Student: The target is a 2Fe-2S ferredoxin-type domain-containing protein from Ecdysozoa.

Target sequence: MYSFYTFRVEVTFVRANGERVKAKGKIGDSLLDVIVNNNIDFEGFGACEGTLTCSTCHLIFAKPDYDRLPEKPSDEELDMLDLAYELTDTSRLGCQITLSKDLQGLEVRVPATINDARS

Starting minibinder: NEERAFLRRQLRRAERRYGKVRRQLIAVEAAMKRVGHGHKALRAERRRLIMRIIILEIVMRRLKRELR

Structure prediction before any mutation:
Amino acid sequence: MYSFYTFRVEVTFVRANGERVKAKGKIGDSLLDVIVNNNIDFEGFGACEGTLTCSTCHLIFAKPDYDRLPEKPSDEELDMLDLAYELTDTSRLGCQITLSKDLQGLEVRVPATINDARS
Amino acid sequence: NEERAFLRRQLRRAERRYGKVRRQLIAVEAAMKRVGHGHKALRAERRRLIMRIIILEIVMRRLKRELR
Repeated sequence: MYSFYTFRVEVTFVRANGERVKAKGKIGDSLLDVIVNNNIDFEGFGACEGTLTCSTCHLIFAKPDYDRLPEKPSDEELDMLDLAYELTDTSRLGCQITLSKDLQGLEVRVPATINDARS
Repeated sequence: NEERAFLRRQLRRAERRYGKVRRQLIAVEAAMKRVGHGHKALRAERRRLIMRIIILEIVMRRLKRELR
């Protein structure tokens, strides 16, 4: 059942140049949804629209923020993620991370290279 | 040095997932022989597994090249 009482969660996206972009999303939105719904211009980001067939929604976390994420990536996410440039141990695909109250104030870096090894 | 250690770790992880996916593909193909090659859910699963194999082979080839 859809509820008209929605809680907003604030996330900060940090560009490669250091610019900080604050955005709000609803509980249940993916981080990709937040970027799209807020019209944030990360050229080429999320090319597959969350279908887990690209790595262009690659996001990088500091360890404390990474540890706040409730679930580990699936094998399918890991396969796609491995195509990303600038891959780290704290990398995830943004379309696979769903906002919850526990993620209020989450900070995430957007890599300088958004294309994957197949582009 | 630490960069090479990261690459070796990623290669090992990709190789393990590759082996798992190949075993899953064998099982799906066996199921298709029993149930019929037109079974939509099994056909879809087979396509997903084949795509994952292609991606994993690209990833492993790149990692091996970078480690040389």

Tutor: Every structure and binding outcome here is predicted by computer, not measured.

Student: Is the A14→E variant predicted to bind more strongly than the starting design, or more weakly?

Tutor: More weakly. A14, in the binder's first helix, only grazes the target's D82, and the variant has no reliably modelled position on the target. Glutamate beside that aspartate probably brings charge repulsion.

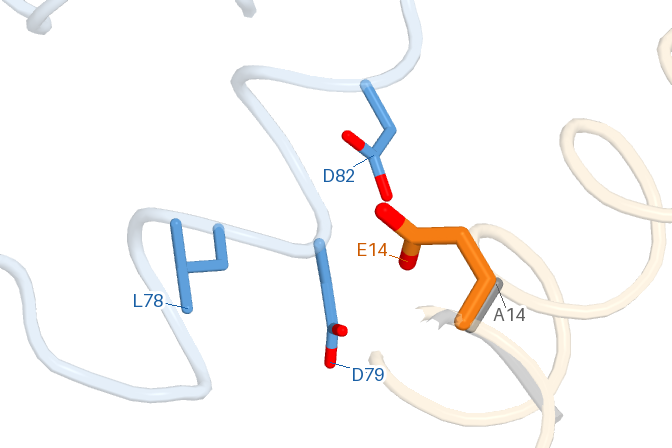
A14→E overlaid on the earlier pose near target L78, D79 and D82, with the old side chain gray, the new orange and target residues blue. The close-ups each come from a single predicted structure, whose polar contacts are dashed; only those that persist from model to model count as bonds in the text.

Student: Is L56→E expected to bind worse?

Tutor: Yes, worse. L56, in the second helix, rests against the target's D79. With glutamate, the docking becomes uncertain, plausibly because a negative charge replaces a snug nonpolar contact.

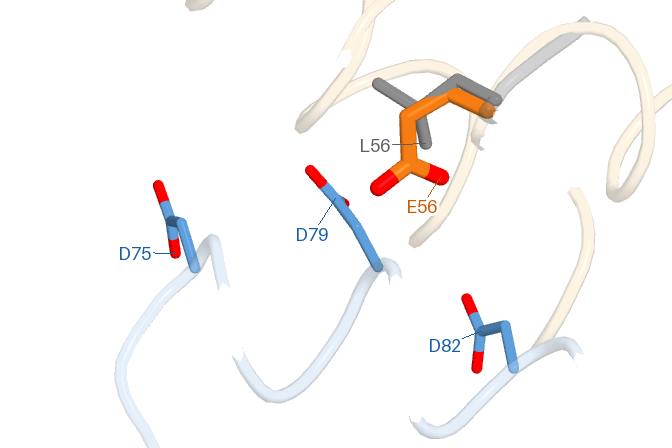
L56→E overlaid on the earlier pose near target D75, D79 and D82.

Student: Are R13→K, L56→M and I58→V together predicted to be better, worse or the same?

Tutor: Worse. Originally, R13 forms a salt bridge with the target's D89, L56 meets D79, and I58 brushes L83 and R118. These conservative changes leave no dependable pose, and their effects cannot be separated.

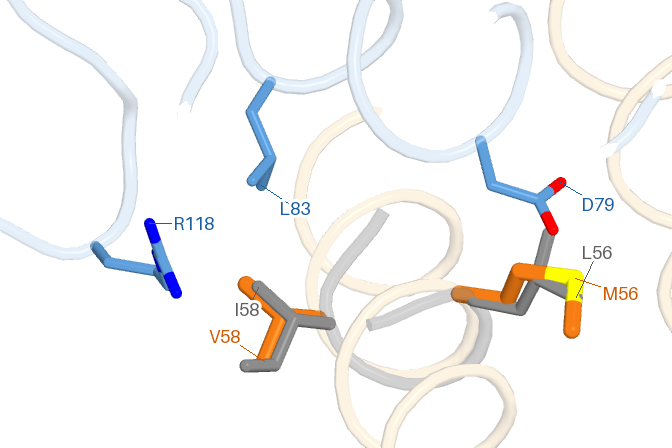
L56→M and I58→V with target D79, L83 and R118.

Student: Does R52→G give a stronger or weaker predicted binder?

Tutor: A weaker one, with no settled placement. R52, in the second helix, lies against the target's E76 and pairs with D79. Glycine removes that charged side chain and may also loosen the helix.

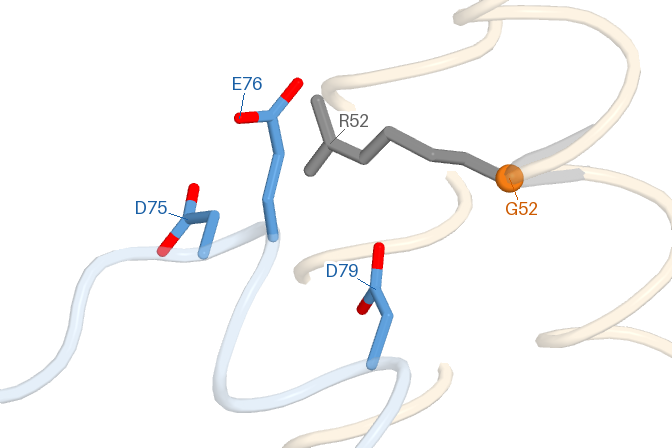
R52→G overlaid on the earlier pose near target D75, E76 and D79.

Student: Should we expect Q10→I to bind worse?

Tutor: No, far better, and it becomes the current lead. In the first helix, Q10 hardly reaches the target's D82, L87 and D89, whereas isoleucine packs against D82 and L87. Nonpolar contact with the leucine likely steadies the interface. Salt bridges also appear from binder R13 to target D82 and binder R52 to target E76.

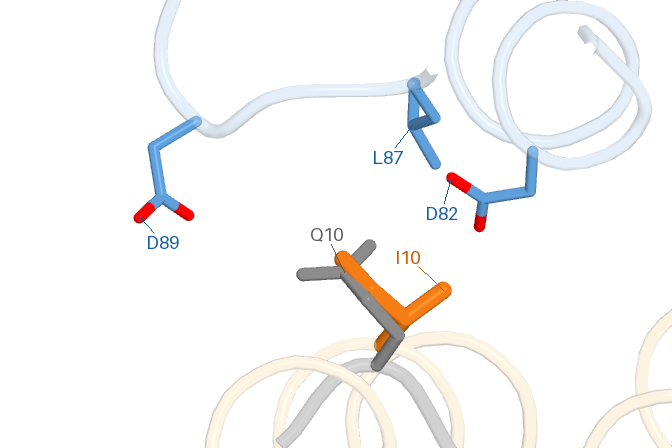
Q10→I with target D82, L87 and D89.

Student: How does R52→K compare with the current lead in predicted binding?

Tutor: Far worse. Lysine keeps the salt bridges to the target's E76 and D79 but loses the packing against E76. The binder's R17 also shifts from target L78 and D82 to D75, which binder K20 releases. Charge alone seems insufficient; arginine's reach and flat tip may matter.

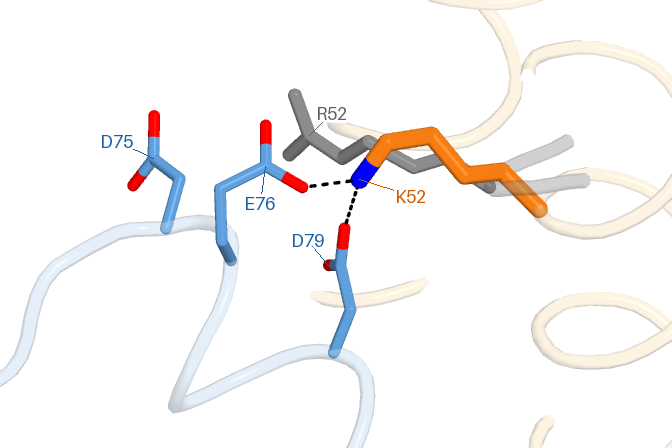
R52→K with target D75, E76 and D79.

Student: Which describes M51→F in the predictions: stronger or weaker?

Tutor: Stronger, so it is the new lead. M51, in the second helix, has no lasting contact, while phenylalanine settles against the target's T53 and M80. Rigid aromatic rings pack well with methionine, which probably outweighs losing the hydrogen bond from binder R62 to the backbone of target D82.

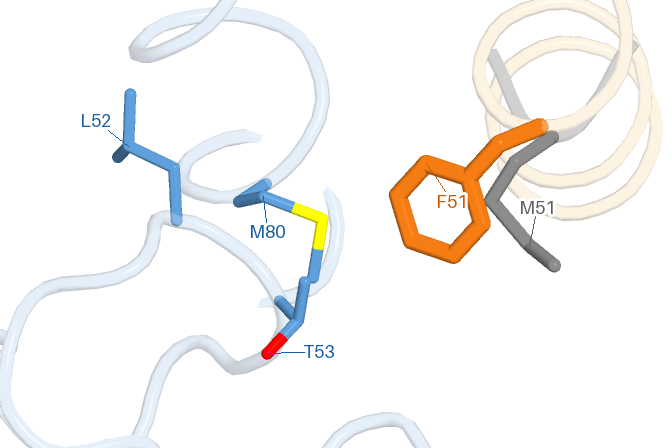
M51→F with target L52, T53 and M80.

Student: Is the variant with R13→G, K33→A and I58→Y expected to bind worse?

Tutor: No, better, and all three carry forward. At position 58, isoleucine contacts the target's L83; tyrosine also reaches A117 and R118 and hydrogen-bonds to A117's backbone. Binder R62 trades a hydrogen bond to L83's backbone for packing on A117. Glycine gives up R13's bridge to target D82, and position 33 has no steady contact either way. Tyrosine is a plausible contributor, but its effect is not isolated.

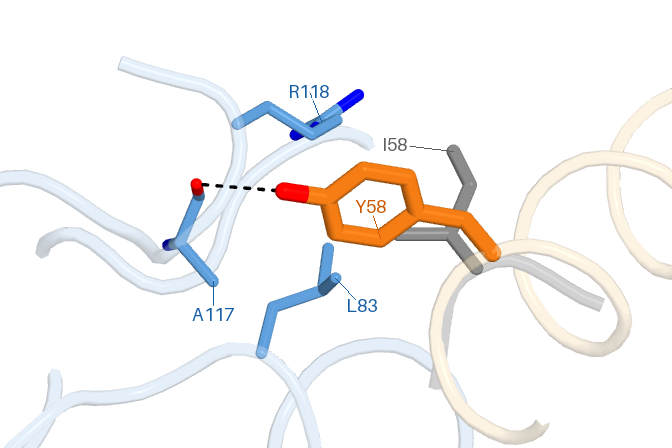
I58→Y with target L83, A117 and R118.

Student: Do R9→H, R17→M and R52→Q together make predicted binding better, worse or the same?

Tutor: Far worse, with no trustworthy pose. In the lead, R9 pairs with the target's D89, R17 with D79 and D82, and R52 with D79. Removing so much positive charge opposite an acidic surface is the likely cause, though no single change can be blamed from this variant.

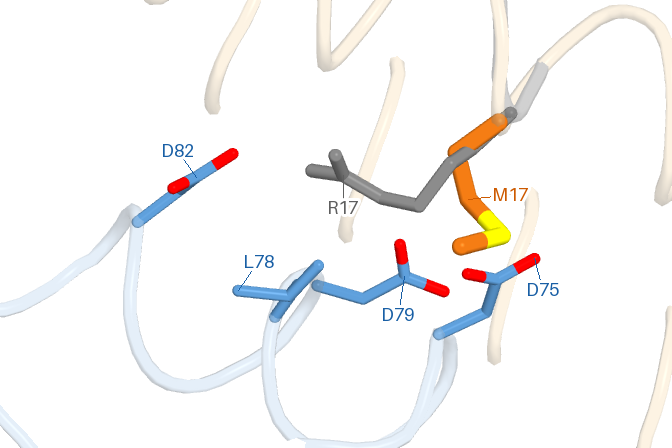
R17→M overlaid on the earlier pose near target D75, L78, D79 and D82.

Student: Is I10→Y modelled as a stronger binder or a weaker one?

Tutor: A weaker one. Tyrosine keeps contact with the target's L87 and hydrogen-bonds to D89 and T88's backbone, but gives up packing on D82. Binder F6 also loses target D89, and binder I55 loses D79. The new bonds apparently cannot repay the disturbed fit.

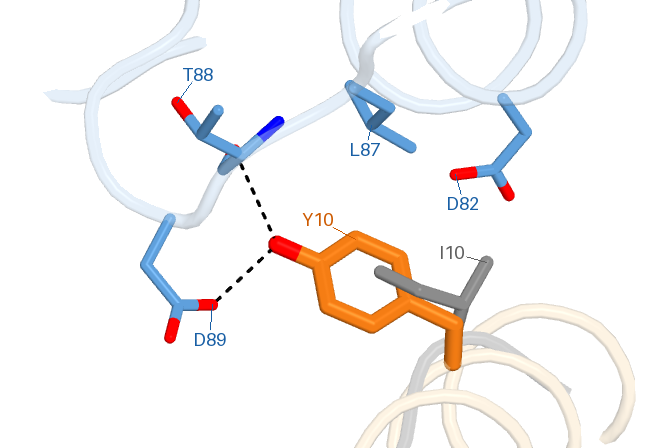
I10→Y with target D82, L87, T88 and D89.

Student: Will I10→N, Y58→M and R62→F together worsen predicted binding?

Tutor: Yes, greatly. Asparagine only skims the target's D82 and L87, where isoleucine packs. Methionine retains R118 but loses L83 and A117, including the backbone bond, and phenylalanine drops R62's contact with A117. Any of these losses could contribute.

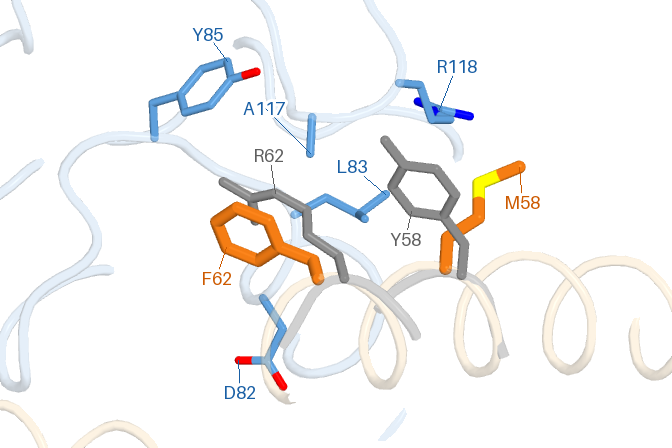
Y58→M and R62→F with target D82, L83, Y85, A117 and R118.

Student: Is R17→M alone predicted to be better, worse or the same?

Tutor: Far worse, and its placement is unresolved. From the first helix, R17 lies along the target's D75 and L78 while bridging to D79 and D82. Methionine offers a long chain but no charge, suggesting those salt bridges are central.

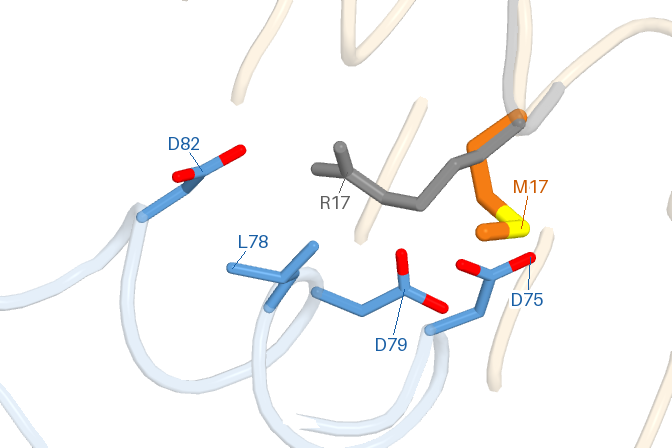
R17→M overlaid on the earlier pose near target D75, L78, D79 and D82.

Student: Do I10→Q, F51→M and Y58→I together strengthen or weaken predicted binding?

Tutor: They weaken it sharply. Glutamine still packs against the target's D82 and L87, even hydrogen-bonding to D82. But methionine loses T53 and M80, and isoleucine loses A117 and scarcely meets L83 and R118. Binder I55 also leaves R118. This fits a role for the aromatic rings without apportioning the loss.

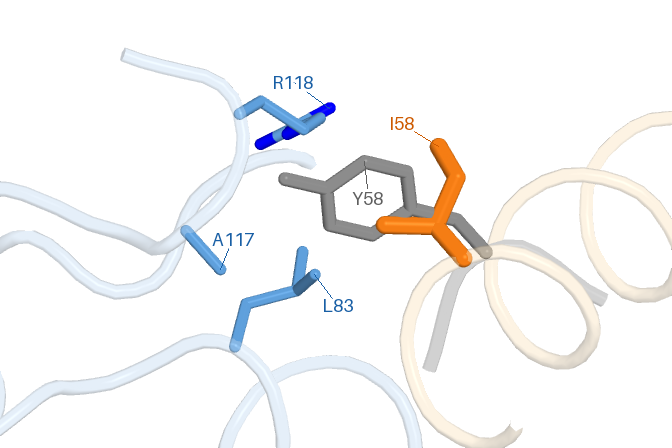
Y58→I with target L83, A117 and R118.

Student: Is R52→L expected to bind worse?

Tutor: Yes, far worse, with no convincing docked arrangement. Leucine suits a helix but cannot replace arginine's salt bridge to the target's D79, so helix stability alone seems insufficient here.

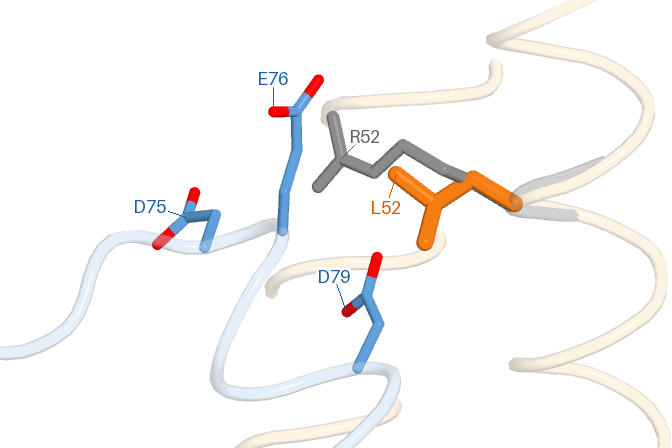
R52→L overlaid on the earlier pose near target D75, E76 and D79.

Student: Is F51→T better, worse or the same in predicted binding?

Tutor: Worse. Threonine loses the ring's contacts with the target's T53 and M80, and binder I55 slips off D79 and R118. Since the longer methionine also fails to hold T53 and M80, a broad, rigid side chain probably fits best.

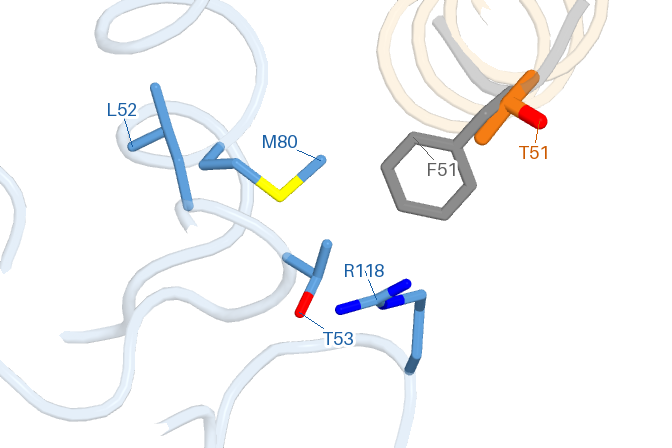
F51→T with target L52, T53, M80 and R118.

Student: Does R52→V come out stronger or weaker in the predictions?

Tutor: Much weaker, again without a reliable pose. Short, uncharged valine is a poor substitute for arginine against the target's E76 and D79. Together with glycine, lysine and leucine, it suggests this position needs both arginine's charge and its shape.

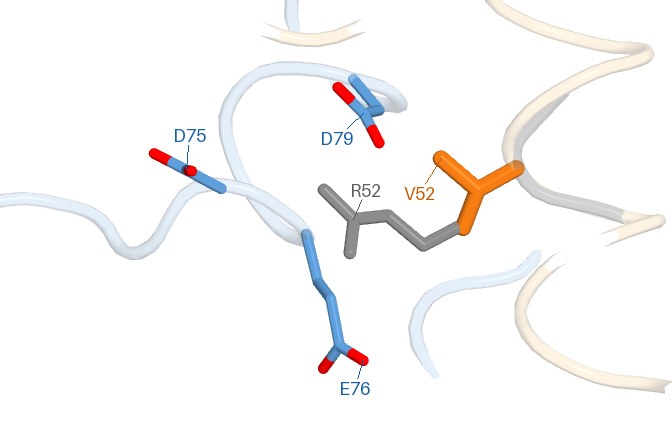
R52→V overlaid on the earlier pose near target D75, E76 and D79.

Student: Is L56→R predicted to bind worse?

Tutor: Yes, far worse. Leucine simply rests on the target's D79. Arginine packs and forms salt bridges with D79 and D82 and hydrogen-bonds to D79's backbone, while binder I55 loses D79. These mostly favorable-looking contacts do not explain the drop.

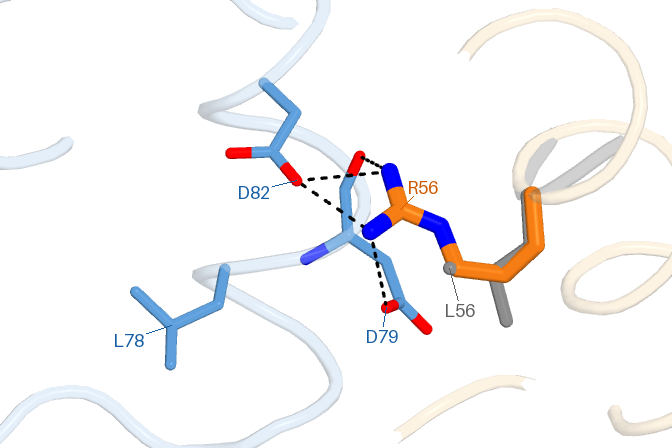
L56→R with target L78, D79 and D82.

Student: Which design is best overall?

Tutor: The one carrying Q10→I, R13→G, K33→A, M51→F and I58→Y. It has a confidently modelled interface and is predicted to bind far better than the start.

Final sequence: NEERAFLRRILRGAERRYGKVRRQLIAVEAAMARVGHGHKALRAERRRLIFRIIILEYVMRRLKRELR

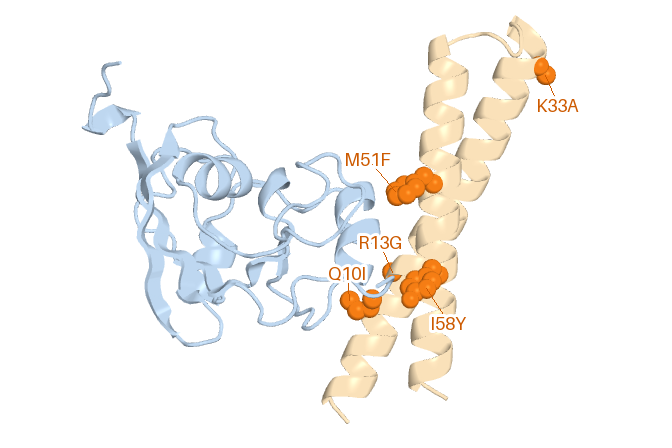
The final complex, with the target pale blue, the binder pale orange and side chains that differ from the start as orange spheres.

Student: What does this target want from a binder?

Tutor: The predictions favor arginines at binder positions 17 and 52, facing the target's acidic helical stretch from D75 to D82. Binder K20 and R9 add salt bridges to target D75 and D89, though neither is tested alone.

Around those charges, they favor close packing: isoleucine at 10 against target D82 and L87, phenylalanine at 51 against T53 and M80, leucine at 56 against D79, and probably tyrosine at 58 against L83, A117 and R118. The binder's unchanged F6, I55, V59 and R62 complete the surface.

They disfavor glutamate at 14, either glutamate or arginine at 56, tyrosine at 10, losing the ring at 51, and replacing R17 or R52, even with lysine at 52. Extra hydrogen bonds and salt bridges are no guarantee of better predicted binding, especially when existing packing is lost.